Engineer: What is the target, and where does the binder sit?

Analyst: It is bacterial ribose-5-phosphate isomerase B, a sugar-phosphate isomerase. The binder, a nanobody, sits on a mostly helical patch of hydrophobic side chains mixed with polar and charged ones. All structures and binding outcomes here come from computation, not measurement.

Engineer: The target sequence is: MKIAIGNDHAGTDYKLAIVGLLKSMSIEITNYGTDTIDSVDYADFVHPVATDVHNDDVDFGIIICGSGNGASMTANKHQKVRCALCWTKEIVQLSREHNDANILSIPARFVSLPQALEMVKTFLDTPFEGGRHERRIEKIPCS

The starting nanobody is: EVQLVESGGGLVQAGGSLRLSCVASGITEPRLVMAWYRQPPGNERDWVATIVGERTFYADSVKGRFTVSRDNAKNTLYLQMNSLEPEDTATYYCWDFETDIWGQGTLVTVSS

Numbering is sequential along each chain, with no antibody scheme. What does F97R do, in the binder's CDR3?

Analyst: Computed binding goes down sharply. Phe97 rests against the target's Leu21, Leu117, Glu118 and Lys121, whereas the arginine variant has no reliable placement. A positive charge probably suits neither the leucines nor the lysine, despite the nearby glutamate.

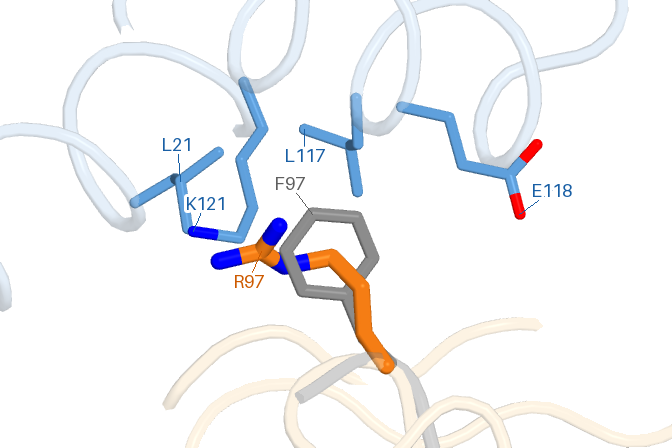
F97R overlaid on the earlier pose by target Leu21, Leu117, Glu118 and Lys121, with the old side chain gray, the new one orange and target residues blue. The close-ups each come from a single predicted structure, whose polar contacts are dashed; only those that persist from model to model count as bonds in the text.

Engineer: What about R55F, in CDR2?

Analyst: It is predicted to be strongly beneficial, and this variant becomes the incumbent, the design to beat. Both side chains touch the target's Leu16. The likely gain is a better chemical match, with a nonpolar ring covering the leucine in place of a flexible, charged chain.

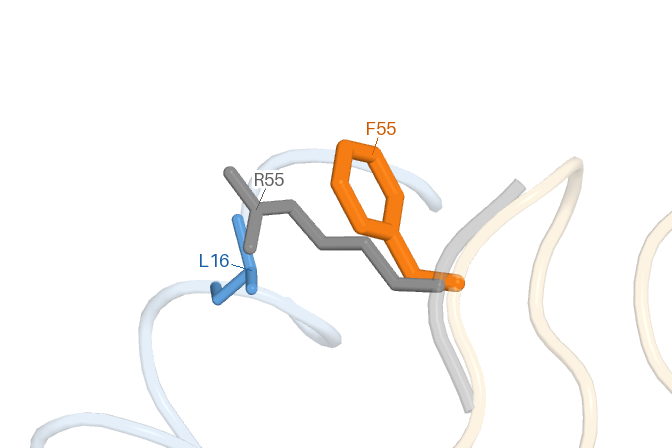
R55F beside target Leu16.

Engineer: And E29D, in CDR1?

Analyst: The modelled interaction gets much weaker. Glu29 has no consistent target contact, yet the aspartate variant cannot be placed with confidence. The contacts don't explain this.

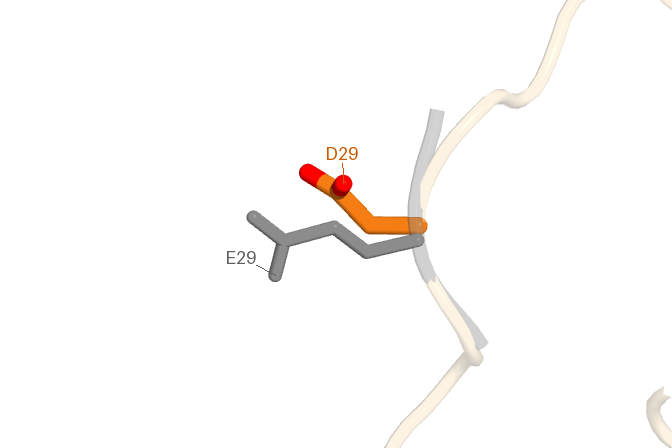
E29D overlaid on the earlier pose, with no target residue near enough to draw.

Engineer: How does W95Y fare, in CDR3?

Analyst: Computed binding falls steeply. Trp95 lies against the target's Pro114 and Glu118, and with tyrosine no dependable pose emerges. Aromatic faces pack well on proline, but a single ring may not reach as far as tryptophan's fused pair.

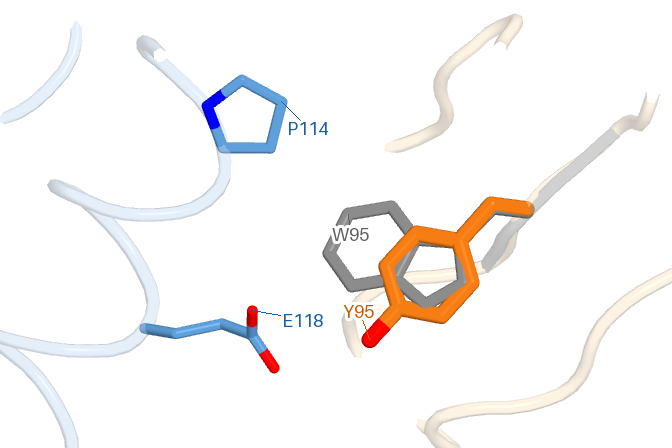
W95Y overlaid on the earlier pose by target Pro114 and Glu118.

Engineer: What does W95F do?

Analyst: It is predicted to be strongly deleterious. Phe95 keeps no stable target contact, and the binder's Leu32, Tyr37 and Trp47 lose the target's Leu21, Pro114 and Ser112, respectively. In exchange, binder Val33 reaches Leu21, while target Lys121 gains a hydrogen bond to Phe97's backbone and a salt bridge to binder Asp100. These gains do not compensate, suggesting that tryptophan helps seat the wider interface.

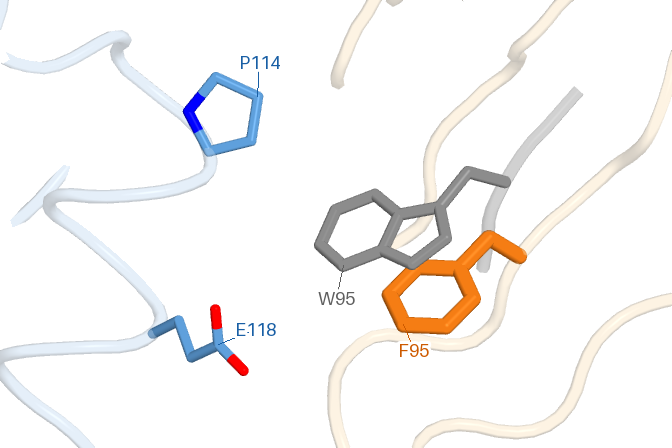
W95F near target Pro114 and Glu118.

Engineer: What happens with F97Y?

Analyst: The modelled interaction weakens greatly. The pose shifts, and Tyr97 meets the target's Gly20 and Lys23 instead of phenylalanine's four partners. Target Leu21 passes from binder Leu32 to Val52. The added hydroxyl may be too polar or too long for the original spot.

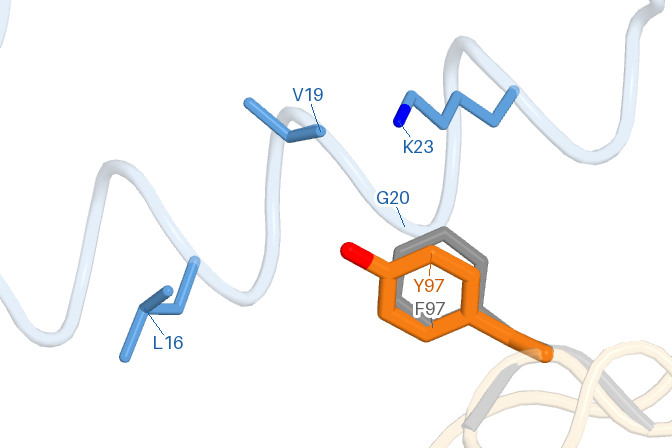
F97Y near target Leu16, Val19, Gly20 and Lys23, with the old binder overlaid on the new pose.

Engineer: And T50S, in CDR2?

Analyst: Computed binding drops a long way. Thr50 touches the target's Leu113 in the incumbent, and the serine variant has no trustworthy pose. Serine keeps the hydroxyl but lacks the methyl group, which plausibly supplies the nonpolar contact.

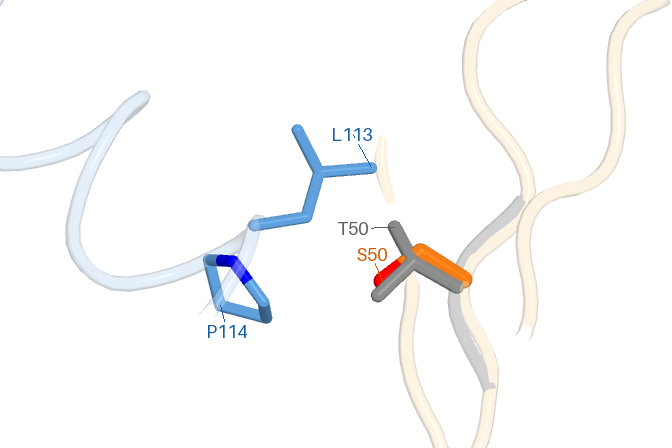
T50S near target Leu113 and Pro114.

Engineer: What about T50E?

Analyst: The prediction is strongly deleterious. The contact with target Leu113 gives way to an uncertain placement. Glutamate brings length and charge to a hydrophobic surface, where shedding water is probably costly.

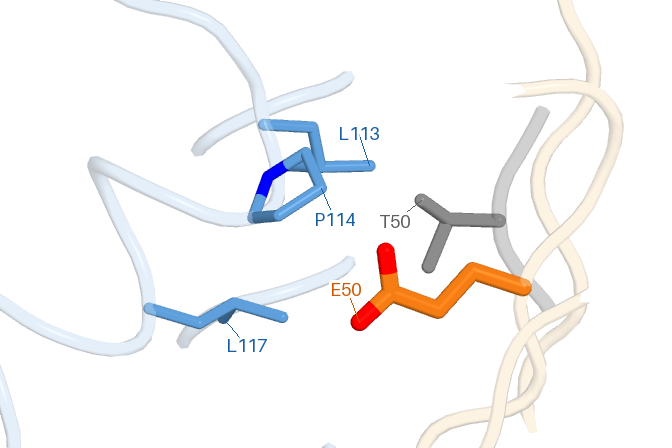
T50E near target Leu113, Pro114 and Leu117.

Engineer: How does V52I do, also in CDR2?

Analyst: It makes the modelled interaction far weaker. Val52 only grazes the target's Ala17, Leu21 and Leu117, so an extra carbon might seem to fit, but the isoleucine variant has no convincing pose. Crowding is possible, though such light contacts don't establish it.

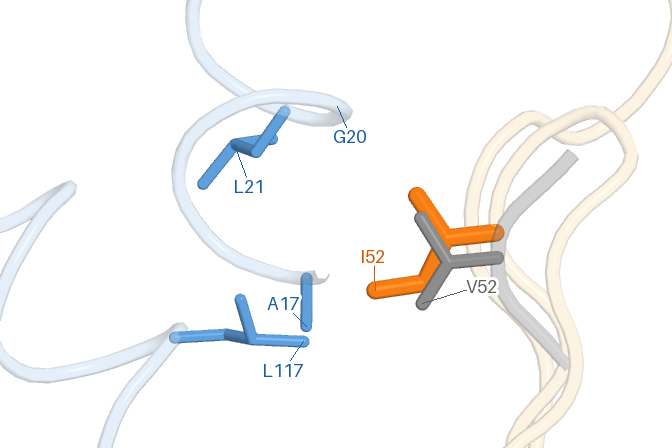
V52I near target Ala17, Gly20, Leu21 and Leu117.

Engineer: And F57L, in the same loop?

Analyst: Computed binding goes down substantially. Phe57 spans the target's Asp13, Leu16, Ala17 and Leu113, linking two stretches of the chain. With leucine, the binder's position is unresolved. Hydrophobicity alone seems insufficient without the broad, flat ring.

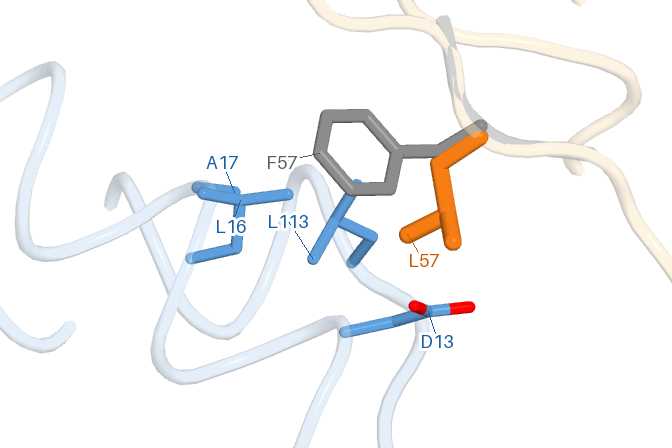
F57L overlaid on the earlier pose by target Asp13, Leu16, Ala17 and Leu113.

Engineer: What does W95N do?

Analyst: It is predicted to be deleterious, though less severely than the other replacements there. Asn95 holds neither Pro114 nor Glu118 on the target, and binder Leu32 and Trp47 lose Leu21 and Ser112. Binder Asp100 also moves away from the like-charged Glu118. That relief might soften the loss, but the contacts don't settle why asparagine costs less than the single rings.

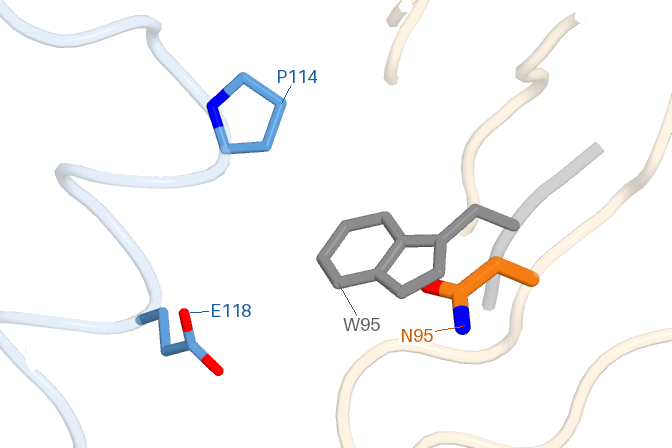
W95N near target Pro114 and Glu118.

Engineer: What about L32V, in CDR1?

Analyst: Computed binding goes up, so this is the new incumbent, carrying R55F/L32V. Leu32 touches the target's Leu21 in the previous incumbent, whereas Val32 touches Ser24. The shorter side chain may sit more comfortably against the helix, although the exchange of partners alone doesn't explain the gain.

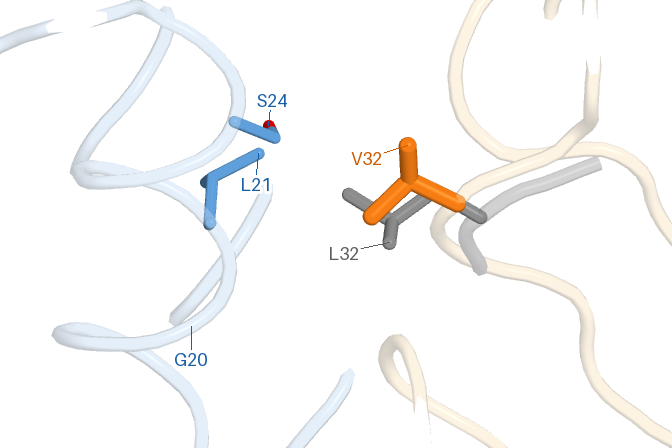
L32V near target Gly20, Leu21 and Ser24.

Engineer: How does F57L fare with Val32 in place?

Analyst: The modelled interaction is much weaker than the incumbent's. Leu57 keeps the target's Asp13 and Leu113 and adds Tyr14, but loses Leu16 and Ala17. Binder Phe55 picks up Asp13 and Ala17, while Trp95 loses target Glu118 and binder Asp100 moves away from it. The interface appears to rearrange around the missing ring without making up for it.

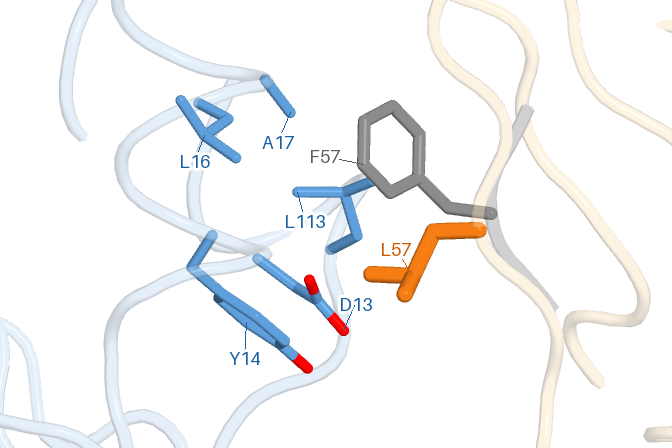
F57L near target Asp13, Tyr14, Leu16, Ala17 and Leu113.

Engineer: And V52H?

Analyst: A large fall in computed binding follows. In this incumbent Val52 nestles against the target's Ala17 and Gly20, and histidine leaves no reliable pose. Those small residues let a partner approach the helix closely, so the results for both isoleucine and histidine suggest little room beyond valine.

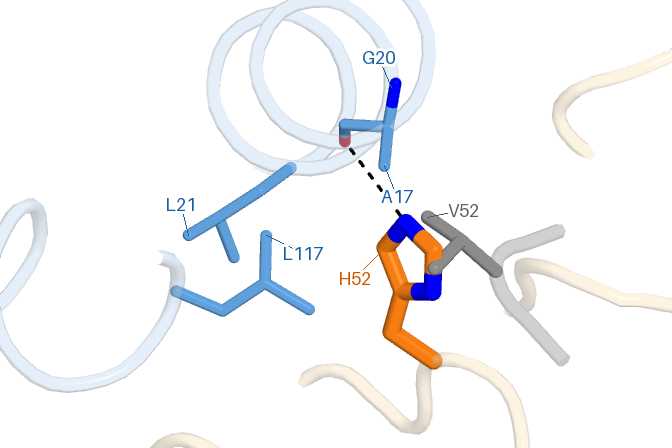
V52H near target Ala17, Gly20, Leu21 and Leu117.

Engineer: What happens with F57Y?

Analyst: This replacement is predicted to be highly deleterious. Phenylalanine's fit against target Asp13, Leu16, Ala17 and Leu113 gives way to an uncertain pose. The ring is retained, so the hydroxyl presumably lacks room or a suitable hydrogen-bond partner.

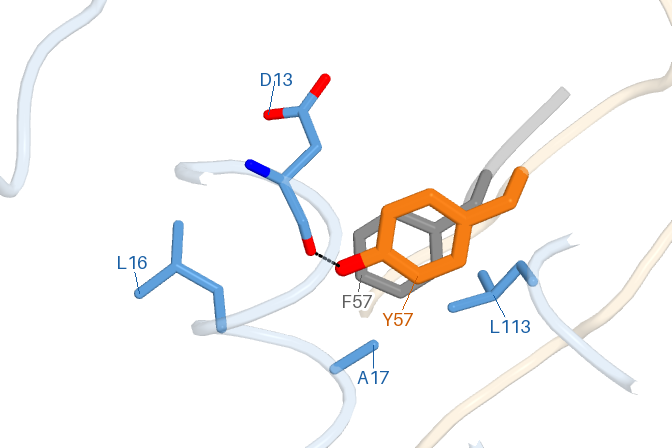
F57Y near target Asp13, Leu16, Ala17 and Leu113.

Engineer: What about F97V?

Analyst: The modelled interaction gets far weaker. Val97 merely brushes the target's Lys121, losing Leu21, Leu117 and Glu118. Valine is nonpolar but probably too short to reach them.

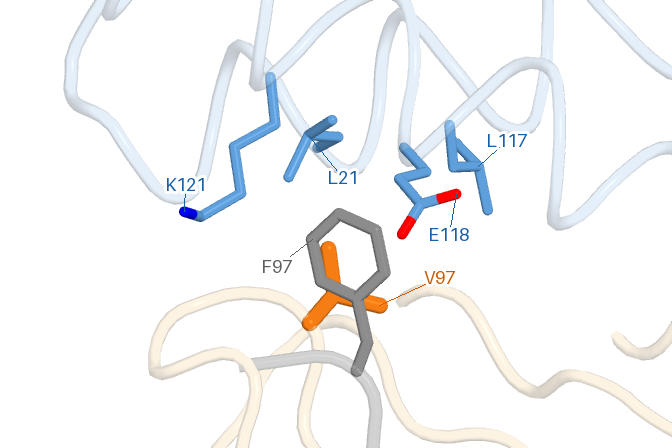
F97V near target Leu21, Leu117, Glu118 and Lys121.

Engineer: And F97L?

Analyst: It is predicted to be beneficial and joins the incumbent. Leu97 keeps all of phenylalanine's target partners, Leu21, Leu117, Glu118 and Lys121, and binder Asp100 gains a salt bridge with target Lys89. Leucine reaches farther than valine without the polar groups of tyrosine or arginine. The gain may come from its fit, the salt bridge or both.

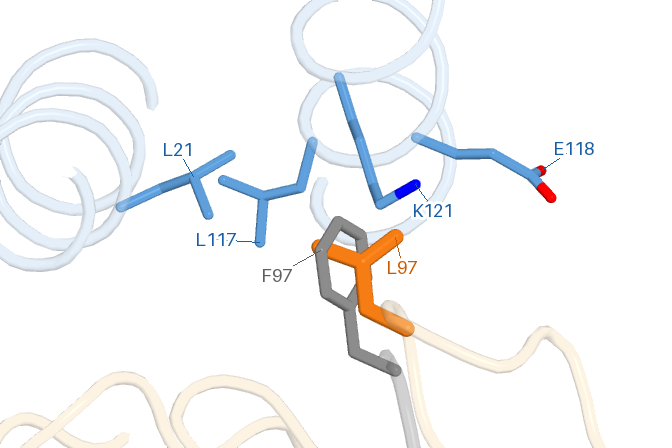
F97L near target Leu21, Leu117, Glu118 and Lys121.

Engineer: Which design is best overall?

Analyst: The one carrying L32V/R55F/F97L. Its computed binding is far stronger than the starting design's, and its interface is predicted with confidence.

Its sequence is: EVQLVESGGGLVQAGGSLRLSCVASGITEPRVVMAWYRQPPGNERDWVATIVGEFTFYADSVKGRFTVSRDNAKNTLYLQMNSLEPEDTATYYCWDLETDIWGQGTLVTVSS

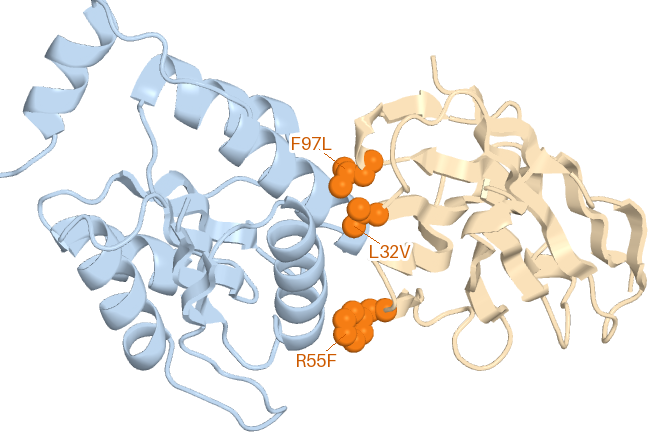
The final complex, with the target pale blue, the binder pale orange and the side chains that differ from the start as orange spheres.

Engineer: So what does this target want from a binder?

Analyst: The predictions favor closely sized, mostly nonpolar side chains. In CDR2, they favor Phe55 on the target's Leu16, Phe57 across Asp13, Leu16, Ala17 and Leu113, compact Val52 against Ala17 and Gly20, and Thr50 on Leu113. In CDR3, they favor the large Trp95, which meets target Pro114 and Glu118 in earlier incumbents but is not a clear contact in the final model, and medium-sized Leu97 by target Leu21 and Leu117. In CDR1, they prefer Val32, beside target Ser24, to leucine.

The binder's framework Tyr37 and Trp47 cover target Pro114, and its Asp100 pairs with Lys89 while staying near the like-charged Glu118, but no variant tests those three positions.

The predictions disfavor charge at binder positions 50, 55 and 97, an added hydroxyl at 57 or 97, extra bulk at 52, smaller side chains at 50, 57 and 95, and valine at 97. Even a conservative replacement can be costly in the model, including shortening Glu29, which has no consistent contact with the target.